# Nanobody replacements against a Hymenobacter DUF6984 protein

The target is a DUF6984 family protein from Hymenobacter, possibly one domain of it. The binder is a 114-residue nanobody, numbered sequentially rather than by an antibody scheme.

Target sequence: MSRPLTAKEHFLVTLLLTGTAYADQLLPCLSEQRVTEMGDGSMGSVQFYPPSVNAERRFGDAVAEVWLKDEDGMSVLVTLLVDQHGQLHELDVWKVDFSPTVNLQIPSCN

Starting design: QVQLVETGGGLVQPGGSLRLSCTASGFIFSKIRMTWYRQAPGKQRELVAVILADGSFANYTDSVRGRFTISRDNTKNMVYLQMNSLKPEDTAVYYCNVKYFDSWGQGTQVTVSS

Predicted starting complex, target first:
């Protein structure tokens, strides 16, 4: 089941794309993106739903990453990935103790 | 094409040690954090240990903390798992992976029994 990006996810992807070589092509498309949640222990990672008929997608590059804090004070690393064609692939959320993300603290969001 | 090859498993008595190795290719290894997972018979695959891309930070699931050590050598594209004080509950197939990849290596079997 795919869904649109949440406001939090949209902000994070925008933050991670800004200033990168991928920004011009990918920022205008974010509102059309759909994702599926990954079985990552409820840390919050999502995989971008493929928008085209080309079925085989592989990891291409790690675009950018940012360190954030979860509500419980644990560090969380958020990484944006593109596939081999430069299209959005995954927003990876890794909490350093592997526990579920409670409420990821996002700087200067609303 | 990402390839991940796990080696170093074997049969060991309780209290023994093993060192697992993982050779990685097909991506820029030094940009990617690496994880060891394990899967015991009849159980779901579980996280064991993780190490950041530059090796500056590592962490472990509670059941192995203090006994296992993850390390990496970015010049050789290798990640390691030193397993000390092994227990029968550590018996599993061990895999290295990057969470982003949808395919897995064959894994390496670790069996701890007397």
């Amino acid at each position: 089941m795919s869904r649109p990006l949440t406001a939090k996810e949209h902000f994070l992807v925008t933050l991670l794309l800004t200033g990168t070589a991928y920004a011009d092509q990918l920022l205008p498309c974010l509102s059309e993106q759909r994702v599926t949640e990954m079985g990552d222990g409820s840390m919050g990672s999502v995989q971008f739903y493929p928008p085209s008929v080309n079925a085989e997608r592989r990891f291409g590059d790690a675009v950018a990453e940012v360190w954030l804090k979860d509500e419980d004070g644990m560090s969380v690393l958020v990484t944006l990935l593109v596939d081999q064609h430069g299209q959005l692939h995954e927003l990876d959320v890794w909490k350093v103790d592997f526990s579920p993300t409670v409420n990821l603290q996002i700087p200067s969001c609303n | 094409q990402v390839q991940l090859v796990e080696t170093g498993g074997g049969l060991v008595q309780p209290g023994g040690s093993l060192r697992l190795s993982c050779t990685a290719s097909g991506f820029i290894f030094s940009k990617i954090r690496m994880t060891w997972y394990r899967q015991a018979p009849g159980k779901q695959r579980e996280l064991v240990a993780v190490i950041l891309a530059d090796g500056s930070f590592a962490n472990y699931t509670d059941s192995v903390r203090g006994r296992f050590t993850i390390s990496r050598d970015n010049t050789k594209n290798m990640v390691y798992l030193q397993m000390n004080s092994l227990k029968p509950e550590d018996t599993a197939v061990y895999y290295c992976n990057v969470k982003y990849f949808d395919s897995w290596g064959q894994g390496t079997q670790v069996t701890v029994s007397s």

All structures and effects on binding here are computational predictions, not measurements.

The starting design sits across several target strands and their neighboring loops. In CDR1, F27 and I32 rest on target F59, K31 forms a salt bridge with target D61, and R33 pairs with target D92 while lying against W94. Framework L47 and CDR2 residues V50, L52 and F57 cover the target's hydrophobic W67, W94, V96 and F98, and binder N59 hydrogen-bonds to the target's V96 backbone. In CDR3, K99 reaches target D40, S45 and D92, while Y100 and F101 meet target F59.

Each trial makes one replacement in the template, the best design so far.

## Trial 1: N59Y

In simulations of the complex, the N59Y variant is predicted to bind about as favorably as the template. The tyrosine gives up the hydrogen bond to the target's V96 backbone and lies against V96, D97 and F98. Binder K99 gains a salt bridge to target E90, while binder F27 leaves target F59. The gains and losses may cancel, and N59 stays.

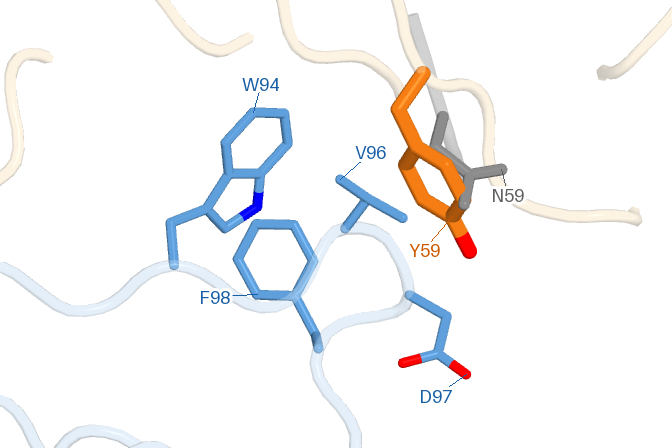
N59Y beside target W94, V96, D97 and F98, with the old side chain gray, the new one orange and target residues blue. Only one of the repeated predictions is pictured each time, with dashes for its possible hydrogen bonds; some don't hold up in repeat predictions, and the text doesn't count them.

## Trial 2: K31R

Should K31R be adopted, the target is expected to be held about equally tightly. Arginine keeps the salt bridge to target D61, so either long, positive side chain seems to serve. The template keeps K31.

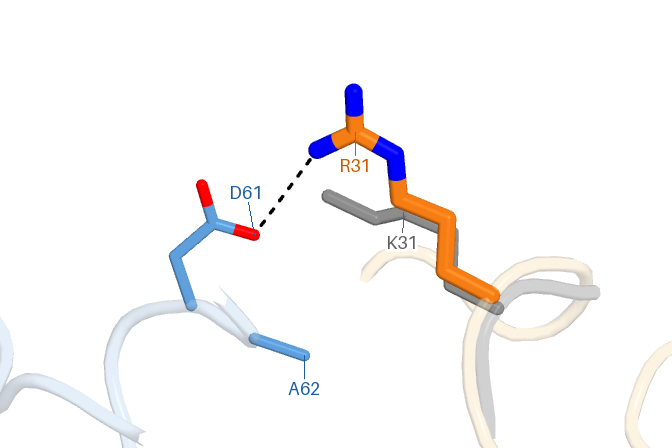
K31R near target D61 and A62.

## Trial 3: V50W

Note on V50W: predicted binding goes down. Valine fits against target W94 and F98, whereas the tryptophan variant cannot be placed reliably on the target. The large indole probably has too little room, and V50 stays.

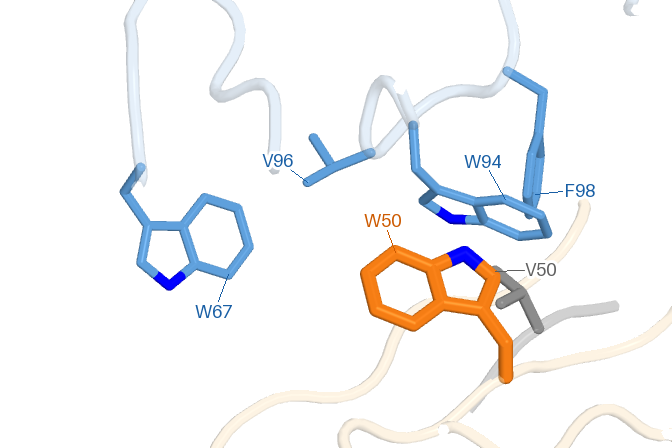
V50W with target W67, W94, V96 and F98.

## Trial 4: N59S

N59S makes the binder hold the target no differently, as far as the model can tell. Serine preserves the hydrogen bond to the target's V96 backbone and touches W94 and V96. Binder F57 and T61 pick up target W67 and F98 respectively, while F27 loses target F59. The template is unchanged.

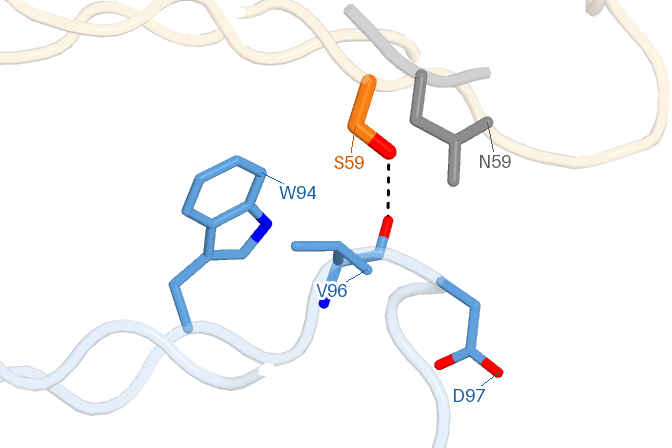
N59S beside target W94, V96 and D97.

## Trial 5: N59I

If N59I is made, predicted binding is comparable. Isoleucine trades the backbone hydrogen bond for nonpolar contact with target W94 and V96. Binder F57 loses those same partners and V50 loses target F98, so packing appears merely redistributed. N59 remains, though its hydrogen bond looks dispensable.

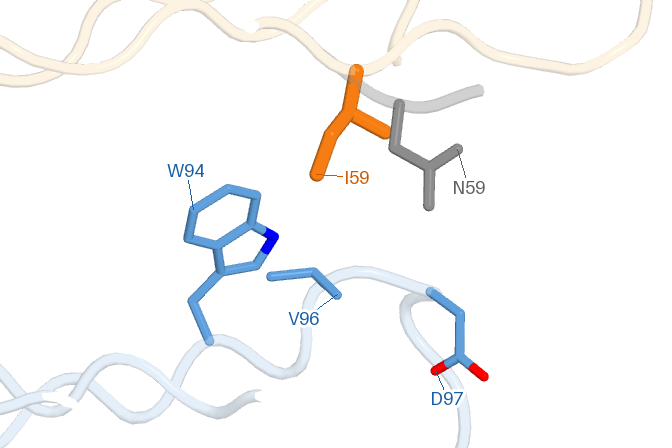
N59I next to target W94, V96 and D97.

## Trial 6: F101M

F101M is computed to be affinity-neutral. Methionine leans on target F59 as phenylalanine does, which suggests this contact does not need an aromatic ring. The replacement is not kept.

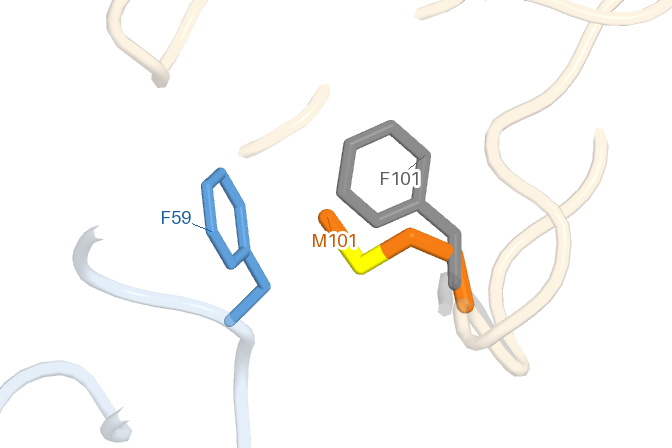
F101M against target F59.

## Trial 7: Y100F

In simulations, the Y100F variant is expected to bind about as well as the template. Without the hydroxyl, the ring still lies against target L81, E90 and D92 but no longer meets F59. The hydroxyl seems to add little here, and Y100 stays.

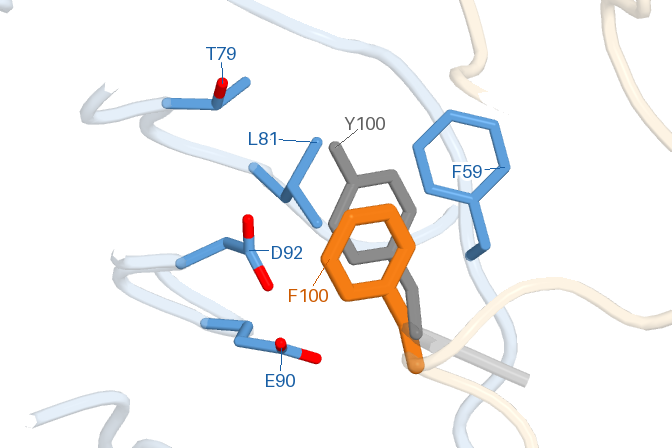
Y100F among target F59, T79, L81, E90 and D92.

## Trial 8: L52G

Should L52G be adopted, the model expects the target to be held more weakly. Leucine rests on target W67 and W94, and with glycine no dependable binding arrangement emerges. Removing the side chain plausibly uncovers both tryptophans and loosens CDR2. L52 stays.

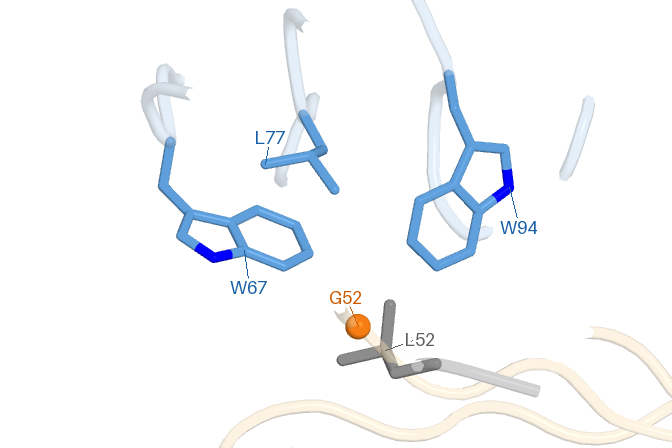
L52G near target W67, L77 and W94.

## Trial 9: Y100H

Note on Y100H: predicted binding stays put. Histidine leaves the tyrosine's target partners, F59, L81, E90 and D92, and settles against M38 and D40. This position apparently tolerates different rings with different contacts. The template keeps Y100.

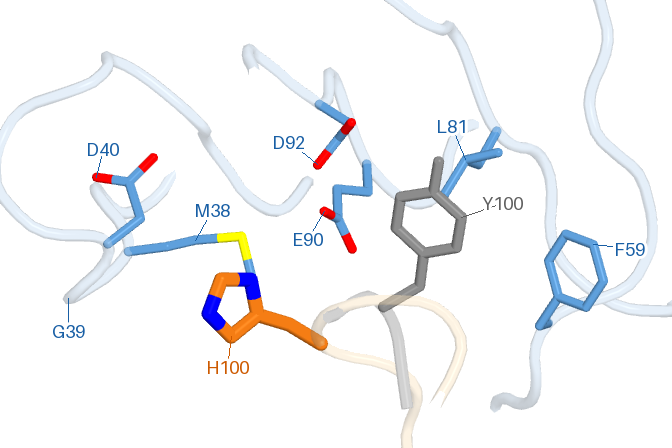
Y100H with target M38, D40, F59, L81, E90 and D92.

## Trial 10: V50F

V50F makes the binder a poorer partner for the target in the model. The valine's fit against target W94 and F98 gives way to an uncertain placement of the binder. As with tryptophan, crowding is the likely cause, and V50 stays.

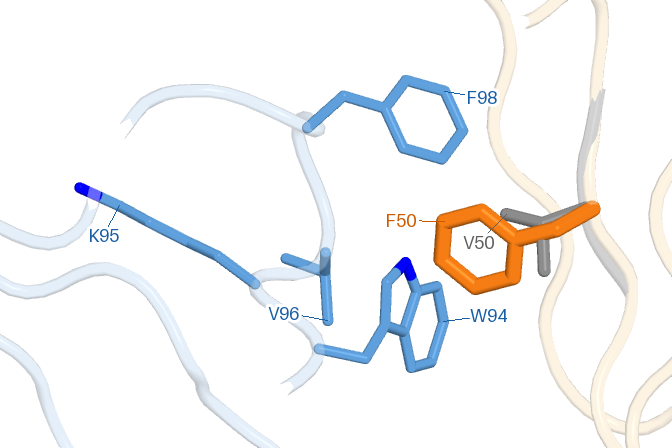
V50F, laid onto the earlier design's pose, with target W94, K95, V96 and F98.

## Trial 11: L52T

If L52T is made, binding is predicted to be better. Threonine retains contact with target W67 and W94, and binder K31 now also rests on target A62. A compact, branched side chain may cover the tryptophans while letting the nanobody settle closer, something glycine apparently cannot support. The variant becomes the template.

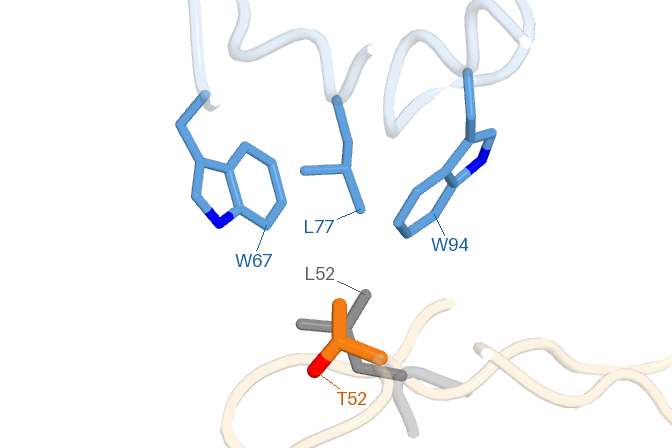
L52T near target W67, L77 and W94.

## Trial 12: V50I

V50I is computed to be affinity-reducing. Isoleucine still touches target W94 and F98, but CDR1 suffers: F27 loses target F59 and K31 loses target A62. Even one extra carbon may be enough to shift the binder, in keeping with the aromatic replacements here. V50 stays.

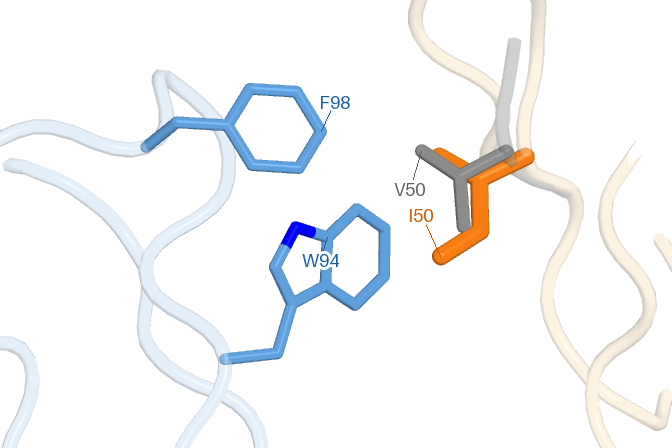
V50I against target W94 and F98.

## Trial 13: N59G

In simulations, the N59G variant is predicted to bind less favorably than the template. Glycine loses the hydrogen bond to target V96 and only grazes W94 and V96. Binder F57 and T61 gain target W67 and F98, but F27 leaves target F59, and K31 loses both its packing and a backbone hydrogen bond at target A62. Since tyrosine and isoleucine managed without the V96 bond, the likelier problem is having no side chain at all. The replacement is dropped.

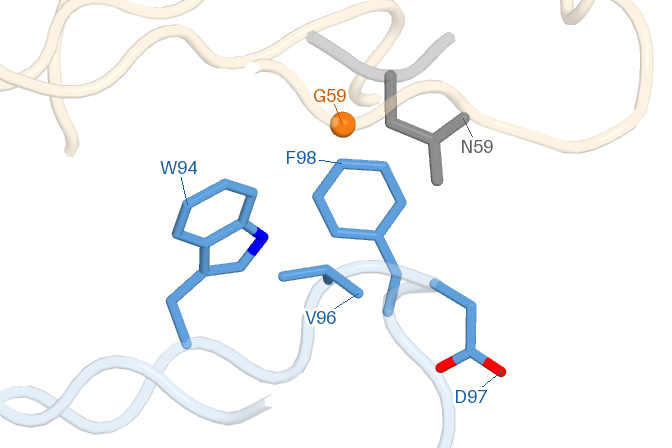
N59G beside target W94, V96, D97 and F98.

## Trial 14: N59Y

Should N59Y be adopted on the T52 template, the target is predicted to be held more tightly. The ring again exchanges the backbone hydrogen bond for a broad contact with target V96, D97 and F98, this time with no losses elsewhere. The same replacement was neutral in trial 1, and the two backgrounds differ only at binder position 52, so its benefit appears to depend on T52. Y59 joins the template.

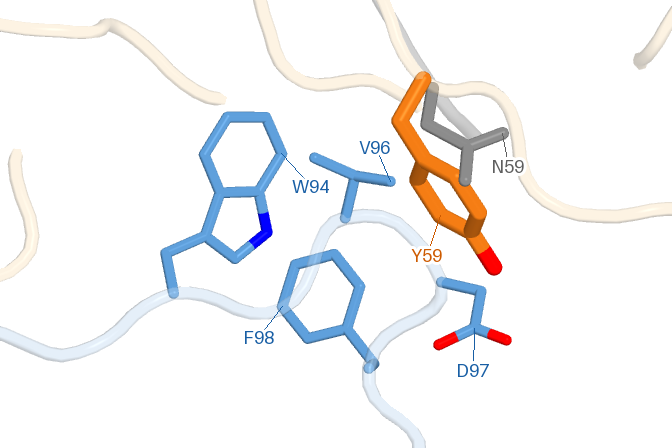
N59Y on the T52 template, with target W94, V96, D97 and F98.

## Trial 15: F101D

Note on F101D: predicted binding goes up. Aspartate still touches target F59, and binder V2 now reaches that ring too. A shorter side chain may make room for V2, which would fit the neutral result with the longer methionine on an earlier template. No new salt bridge appears, so the contacts do not explain what the charge contributes. D101 is carried forward.

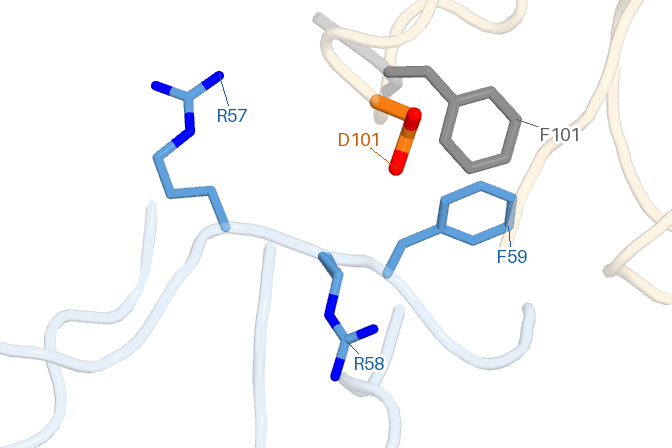
F101D near target R57, R58 and F59.

## Trial 16: K31N

K31N makes the binder's modelled hold on the target worse. Lysine pairs with target D61, rests on A62 and hydrogen-bonds to its backbone, while asparagine merely brushes A62 and E65. A new contact between binder I28 and target D61 does not make up for this. Given that arginine was tolerated, length and positive charge seem to matter. K31 stays.

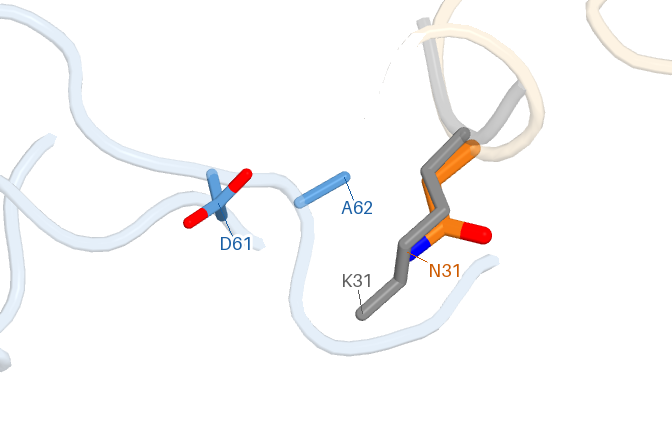
K31N near target D61 and A62.

## Trial 17: R33N

If R33N is made, predicted binding is far poorer. Arginine both pairs with target D92 and lies against W94, and the asparagine variant has no trustworthy position on the target. A short, neutral amide probably fills neither role, though this trial cannot separate the two. R33 stays.

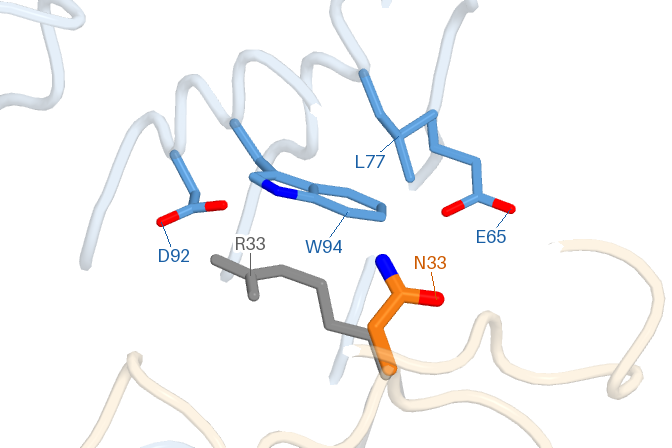
R33N with target E65, L77, D92 and W94.

## The resulting design

The best design carries L52T, N59Y and F101D. It is predicted to bind far better than the start, and its interface is modelled with confidence.

Final sequence: QVQLVETGGGLVQPGGSLRLSCTASGFIFSKIRMTWYRQAPGKQRELVAVITADGSFAYYTDSVRGRFTISRDNTKNMVYLQMNSLKPEDTAVYYCNVKYDDSWGQGTQVTVSS

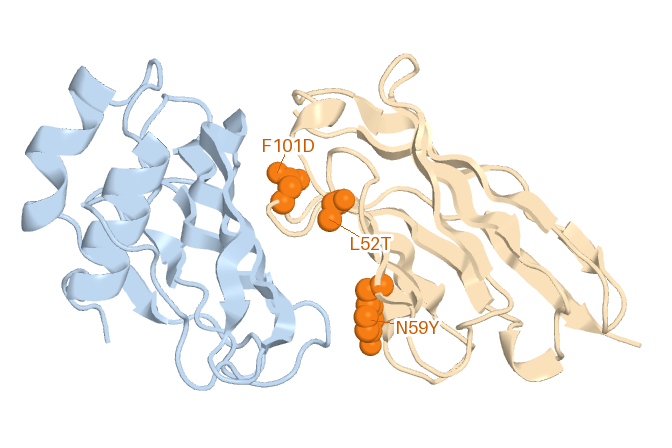
The whole final complex, with the target pale blue, the binder pale orange and side chains that differ from the start as orange spheres.

## What this target wants

The predictions favor positive side chains facing the target's acidic residues. Binder R33, on target D92 and W94, suffers the largest predicted loss when replaced. Position 31 suits lysine or arginine opposite target D61, and the untested K99 pairs with target E90 and D92 in the final model.

Over target W67, W94 and F98, they favor a close fit: valine at binder position 50 and threonine at 52, flanked by L47 and F57. With T52 present, tyrosine is preferred at binder position 59, covering target D97 and F98.

Target F59 is surrounded by binder V2, F27, I32, V98, Y100 and D101. Position 100 accepts tyrosine, phenylalanine or histidine, and position 101 does best with aspartate among the residues tried.

The predictions argue against anything larger than valine at binder position 50, glycine at 52 or 59, and a short, neutral asparagine at 31 or 33.